Interviewer: How does a small helical binder grip a surface where serines, glutamines and charged side chains mingle with hydrophobic ones? That is the problem posed by this site on orotate phosphoribosyltransferase from Chloroflexota.

The target is: MEKLNKQWLNAGEKLMSLSETTGAIKYGNFKLSSGKTSSYYFDGRLITLHPEGLQIVSSVFLPALRHLQADSVAGPTIGADPIIAGLVITSSYSGNGVNGLIVRKEAKDHGMSKTIEGELNAGKKVLIVDDTCSTGGSLVKAVKAIESQACTVAGVLTILDRNMGGREKITNMGHKFASILKVDSNEKILVADFNSQIFI

The starting minibinder, 74 residues long, is: FEGMSVEELREEAQKAFRLMESVDQDEFDEGKARARDLIAWLKRNSGSSPELRALLAFAERAYRFYMLFSDDYR

In silico complex, binder last:
């Protein structure tokens, strides 16, 4: 997978450059909603709602989706929604379009089928996406929601891995995980490569 | 490309793009060449045909996206 890994690294470098110009990545002293501080700031929406950013993400998530043999793409609302839409559109260019699915945070209605928006039939192989992976709670819920419909998860892809345990939760469930960017032990955001994440 | 319907030309574009989705560099390069040739043909032959002009616009947008898959995009 030399070509896809090189594409993945190149996309990461482009996203680093875009993040500098848009402010999606900043370093300093930032107060989180929890009240704690962080030495970095990441707003994935400045990438996924940006016309260049979404194209860059789609340019590597689509070939990864094909490599993982997914026929559908899903993710937890709201962070995943732009990424899902980008893949729905770009997958259509070759005539092999994939359906998008949105996993709701809470099933306020009756029945488990009300947690997934979109058309999902048994036997589908679903790629799960999101803008970030932190502790993994929303991604684990999305995995379980998809599997509850007699479907399989092709893998989990995010733009950023915050290195807060979520990746390990996904891989401990037996699922492949990859991110375009990752937070290292010094709280620096680095480009991550596809092969070292998928073939471990 | 001569004599093809708009739907046949669209299918040719889609075939080229499927090759450009490949993780195999030789297949990517073949798809790139086929897409480029089709776009060049459409530029010369679309004339005033709304259907051919729409296909050209689509093919150019999709081709530009797939060029992000190339090392030579820079």
């Amino acid at each position: 997978m030399e070509k896809l890994n090189k594409q993945w690294l190149n996309a990461g470098e482009k996203l680093m450059s875009l993040s500098e110009t848009t402010g999606a990545i900043k370093y300093g002293n930032f107060k989180l909603s929890s009240g704690k501080t962080s030495s970095y700031y990441f707003d994935g929406r400045l990438i996924t709602l940006h016309p260049e950013g979404l194209q860059i993400v789609s340019s590597v998530f689509l070939p990864a989706l094909r490599h993982l043999q997914a026929d559908s793409v899903a993710g937890p609302t709201i962070g995943a929604d732009p990424i899902i839409a980008g893949l729905v559109i770009t997958s259509s260019y070759s005539g092999n379009g994939v359906n998008g699915l949105i996993v709701r945070k809470e099933a306020k209605d009756h029945g488990m089928s009300k947690t997934i928006e979109g058309e999902l039939n048994a036997g589908k192989k679903v790629l799960i996406v999101d803008d970030t992976c932190s502790t993994g709670g929303s991604l684990v819920k999305a995995v379980k929601a998809i599997e509850s419909q007699a479907c399989t998860v092709a893998g989990v892809l995010t733009i950023l891995d915050r290195n807060m345990g979520g990746r390990e939760k996904i891989t401990n469930m037996g699922h492949k995980f990859a991110s375009i960017l990752k937070v290292d032990s010094n709280e620096k955001i680095l480009v991550a490569d596809f092969n070292s994440q998928i073939f471990i | 490309f001569e004599g093809m319907s708009v739907e046949e030309l669209r299918e040719e574009a889609q075939k080229a793009f499927r090759l450009m989705e490949s993780v195999d560099q030789d297949e990517f390069d073949e798809g790139k060449a086929r897409a480029r040739d089709l776009i060049a043909w459409l530029k010369r032959n679309s004339g005033s045909s709304p259907e051919l002009r729409a296909l050209l616009a689509f093919a150019e947008r999709a081709y530009r996206f797939y060029m992000l898959f190339s090392d030579d995009y820079r």

Designer: It needs to cover exposed carbon while finding partners for the polar groups it buries. Every structure here is a model, and every verdict on binding is computed rather than measured. Each mutant is compared with the incumbent, the best design so far.

Interviewer: What do Q14→K and F17→L do in the binder's first helix?

Designer: They are predicted to weaken binding. K14 lies against the target's S94 and G95, as glutamine does, while L17 keeps the contact with S94 and adds Y93. Elsewhere, binder F65 loses target L62. These small shifts don't clearly explain the decline.

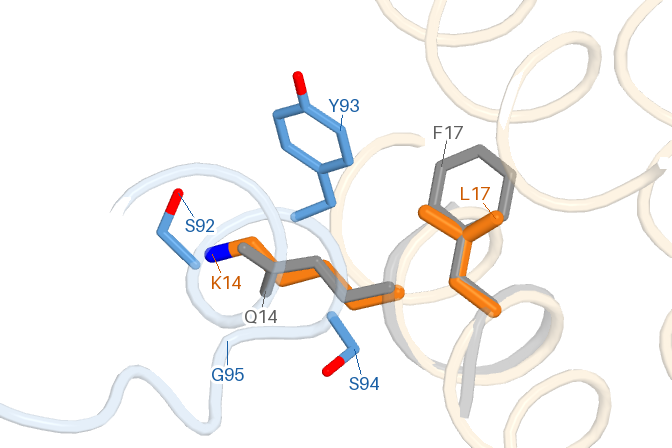
Q14→K and F17→L near target Y93, S94 and G95, with old side chains in gray, new ones in orange and target residues in blue. Throughout, dashed lines are the polar contacts of just the one model drawn; only those that persist from model to model count as bonds in the text.

Interviewer: And F17→M with E21→V, in the same helix?

Designer: The predicted effect is strongly negative, with no reliable bound pose. In the incumbent, F17 rests on target S94, and E21 forms a salt bridge with target R66 and a hydrogen bond to S94. Valine can make neither bond, a plausible cause, though the methionine may contribute.

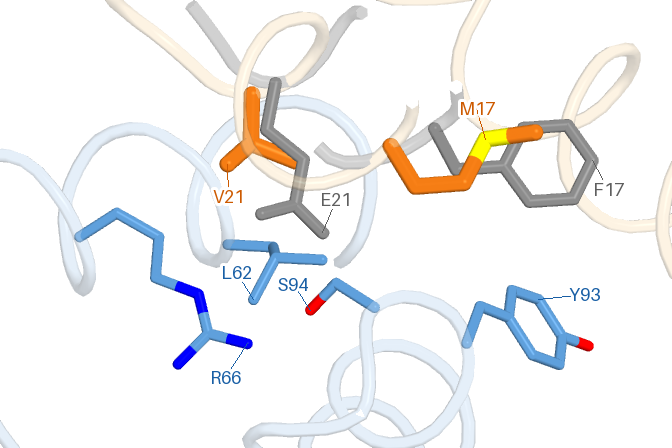
F17→M and E21→V beside target L62, R66, Y93 and S94.

Interviewer: What about F28→W in the second helix?

Designer: Predicted binding is essentially unchanged. Either ring lies against target K3, whose long carbon chain can pack on an aromatic face. The incumbent keeps phenylalanine.

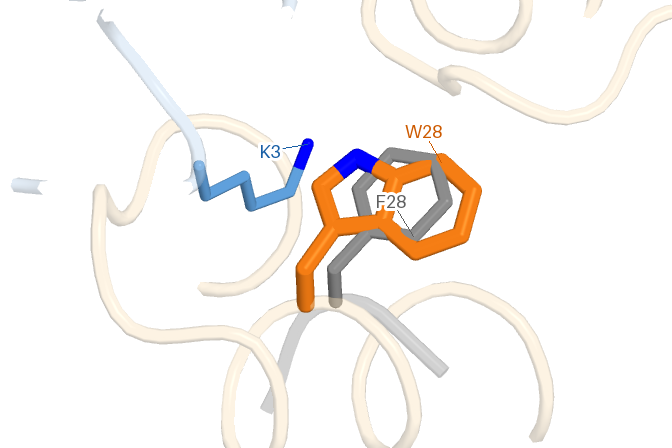
F28→W next to target K3.

Interviewer: Suppose Q14→L is paired with F58→Q.

Designer: That is predicted to weaken binding sharply. L14 keeps target S94 but loses G95. In the third helix, F58 packs against target Y93, whereas glutamine finds no lasting partner. Uncovering the tyrosine may be costly, but the two mutations can't be separated.

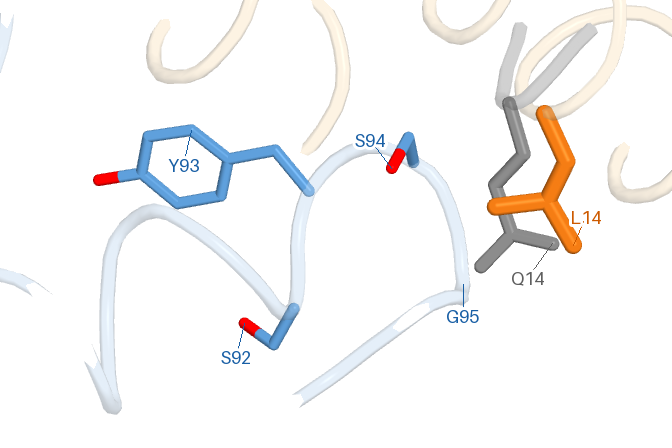
Q14→L with target S92, Y93, S94 and G95.

Interviewer: How do F28→L and F65→H fare?

Designer: Their predicted effect is strongly negative. F65, in the third helix, spans the target's S58, S59, L62, T90 and Y93; the smaller, more polar histidine retains only T90 and Y93. L28 moves from target K3 to Q7, and binder F69 loses its backbone hydrogen bond to K3. Packing appears to loosen around both mutations.

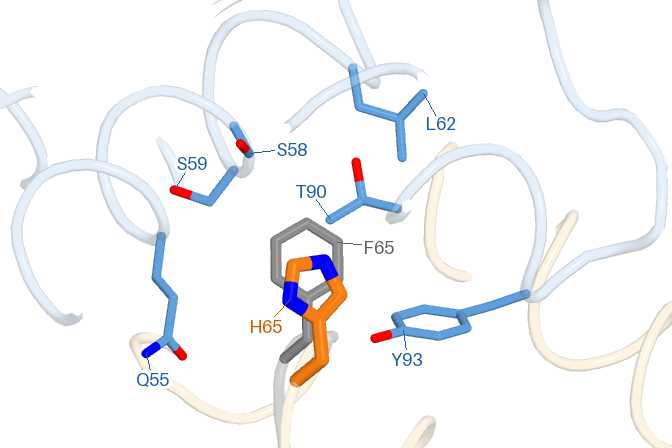
F65→H among target S58, S59, L62, T90 and Y93.

Interviewer: What happens with A62→M in the third helix and D71→E in the loop after it?

Designer: The pair is predicted to weaken binding. E71 gains a salt bridge with target K6, where aspartate has no steady contact. M62 touches target Y93, just as alanine does, and binder F65 loses target L62. Methionine may crowd its neighbors; in any case, a new salt bridge doesn't guarantee a better design.

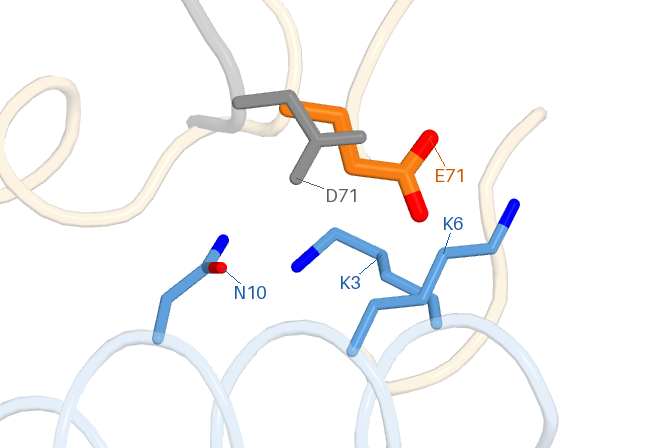
D71→E near target K3, K6 and N10.

Interviewer: And R18→Y with S22→Q, around the end of the first helix?

Designer: The predicted effect is negative. R18 hydrogen-bonds to the backbone of target S94. Tyrosine packs against S94 and N96 but lacks that bond, which may account for the loss. Loop position 22 only grazes target K3 with either side chain.

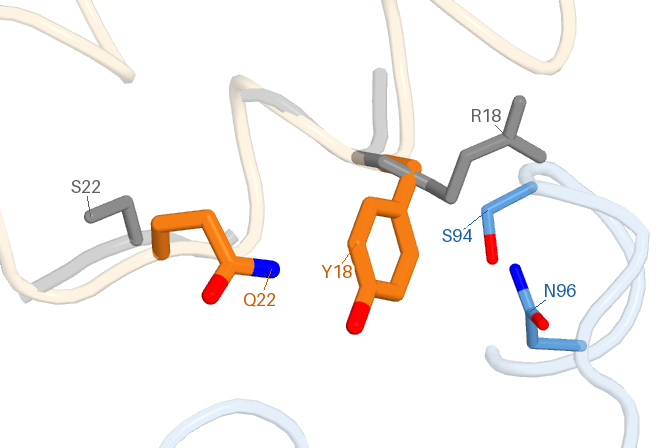
R18→Y and S22→Q, with target S94 and N96.

Interviewer: What comes of F28→I with F65→A?

Designer: They are predicted to weaken binding, and the binder shifts on the target. Alanine reaches only target Y93, and I28 meets N5 instead of K3. Binder R18 loses its bond to S94 and approaches the like-charged target R66. Losing the rings probably unseats the binder, though the contacts don't explain why this costs less than leucine with histidine.

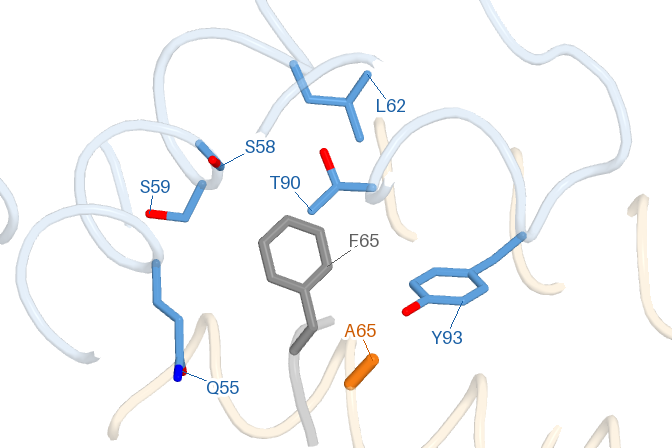
F65→A facing target S58, S59, L62, T90 and Y93.

Interviewer: What about F69→H and D71→E, both in the loop after the third helix?

Designer: This mutant is predicted to strengthen binding and becomes the incumbent. F69 packs on target S59 and P63, with a backbone bond to K3. H69 instead sits against Q7, N10, A11 and V60 and hydrogen-bonds to N10 and S59, so a polar ring seems to suit this partly polar patch. Binder S22 also gains a backbone bond to K3. E71 has no steady contact, which points toward histidine without isolating its effect.

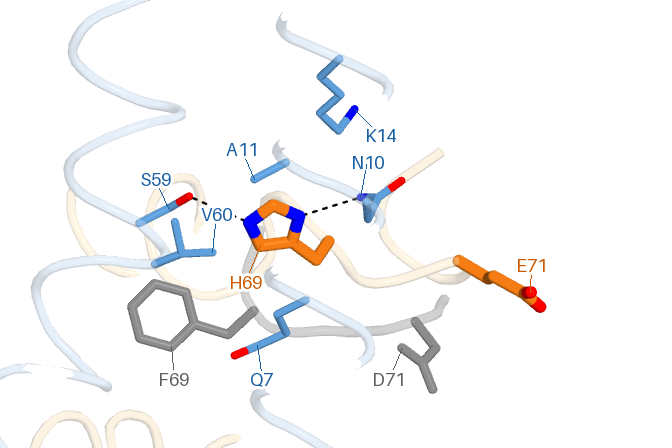
F69→H and D71→E near target Q7, N10, S59 and V60, with the old binder laid onto the new pose.

Interviewer: From there, what do Q14→S and E21→N do?

Designer: They are predicted to weaken binding greatly, leaving no trustworthy pose. Both side chains get shorter. Serine may fall short of target S94 and G95, and neutral asparagine cannot replace E21's salt bridge to R66. Both mutants lacking E21 lose their pose, although each carries another mutation.

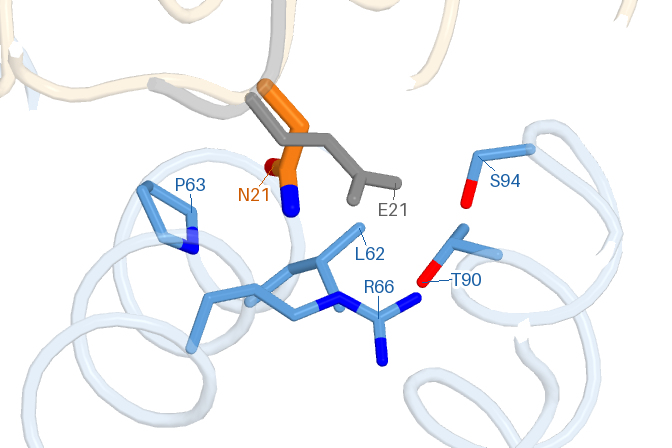
E21→N near target L62, R66 and S94, with the mutant laid onto the earlier design's pose.

Interviewer: And F28→K with F65→G?

Designer: The predicted effect is again strongly negative, and no dependable pose emerges. Glycine removes F65's broad packing surface and may destabilize the helix, while lysine puts a positive charge where the ring meets target K3. Either could be responsible.

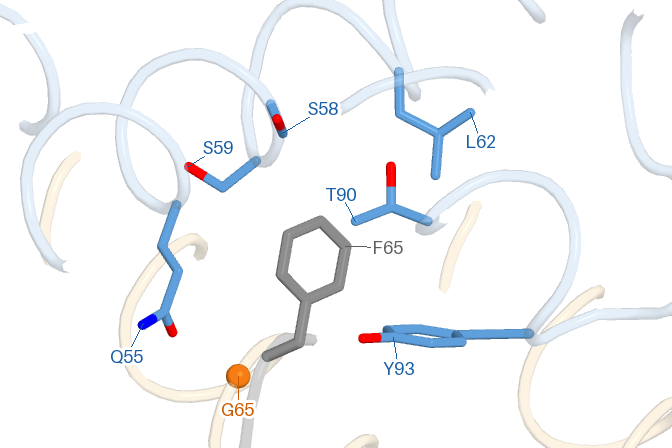
F65→G by target S58, S59, L62, T90 and Y93, with the mutant laid onto the earlier design's pose.

Interviewer: What does F28→W do on the present incumbent?

Designer: Here it is predicted to strengthen binding, and it is carried forward. Tryptophan still packs on target K3, while binder S22 loses its backbone bond to that residue, so the contacts don't explain the gain. The same mutation is neutral in the starting design, suggesting that its value depends on the altered loop.

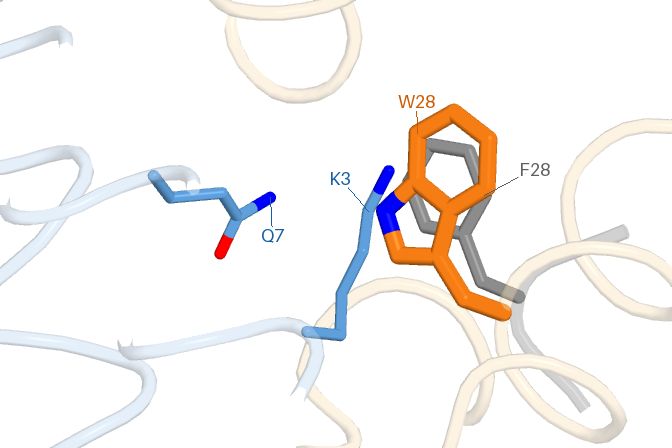
F28→W with target K3 and Q7.

Interviewer: How about V23→F, in the loop after the first helix, with L68→F in the third helix?

Designer: Together they are predicted to weaken binding. F23 keeps target L4 and reaches P63, A64 and F194, but gives up H67 and valine's backbone-to-backbone hydrogen bond with K3. F68 adds target Q55 to leucine's contact with I56. The extra bulk may displace the loop and cost more than the new packing returns.

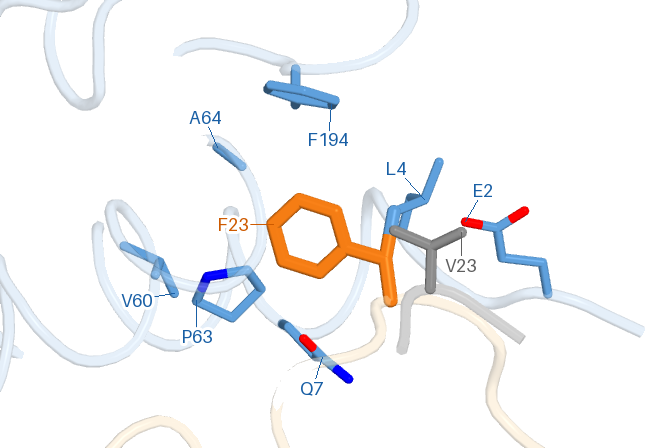
V23→F among target L4, P63, A64 and F194.

Interviewer: What follows from H69→P and E71→K?

Designer: The predicted effect is positive, and both join the incumbent. Proline gives up histidine's side-chain hydrogen bonding but packs on target Q7, S59 and V60, and its backbone bonds to N10. Binder L68 regains target Q55 and S59, while K71 only brushes N10. Proline may steady the loop in a useful shape, so a polar ring isn't required, though lysine's share is unknown.

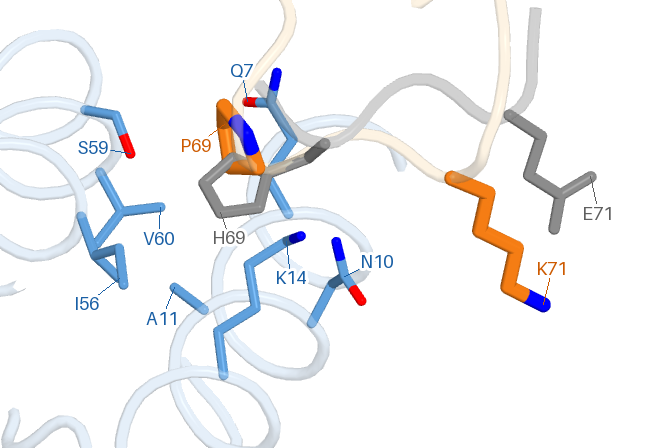
H69→P and E71→K near target Q7, N10, S59 and V60.

Interviewer: And Q14→E by itself?

Designer: Predicted binding stays about the same, so glutamine remains. Glutamate is similar in shape and lies against the same target residues, S94 and G95. The position appears to tolerate a negative charge without profiting from it.

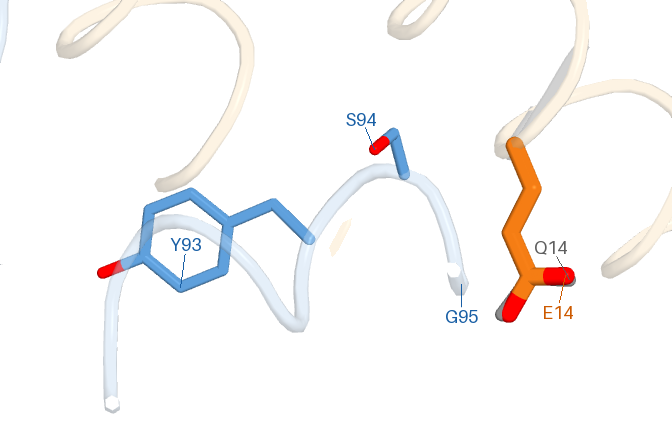
Q14→E beside target Y93, S94 and G95.

Interviewer: Which design comes out best overall?

Designer: The one with W28, P69 and K71. It has a confidently modeled interface and is predicted to bind far more strongly than the start.

Its sequence is: FEGMSVEELREEAQKAFRLMESVDQDEWDEGKARARDLIAWLKRNSGSSPELRALLAFAERAYRFYMLPSKDYR

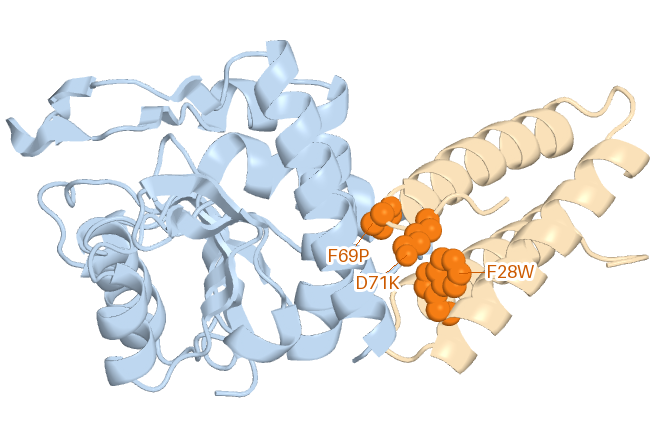
The final complex, with the target pale blue, the binder pale orange and side chains that differ from the start as orange spheres.

Interviewer: So what does this target want from a binder?

Designer: The predictions favor phenylalanine at binder position 65, spanning target S58 through L62 and reaching T90 and Y93, with F58, a small A62 and Y66 also gathered around Y93. They favor glutamate at 21 for target R66 and S94, flanked by F17 and by glutamine or glutamate at 14. Arginine stays at 18, though it ends up against target N96 and near R66, without its original hydrogen bond.

Toward the target's N-terminus, they favor an aromatic at 28 against K3, preferably tryptophan once the loop is altered, and a compact valine at 23. Leucine at 68 and proline at 69, accompanied by K71, cover the patch around target S59, with the proline's backbone bonding to N10.

They disfavor removing the charge at 21, losing the phenylalanines at 58 and 65 or the ring at 28, and adding bulk at 23, 62 or 68. Those warnings all come from paired mutations, so the blame on any single position remains an inference.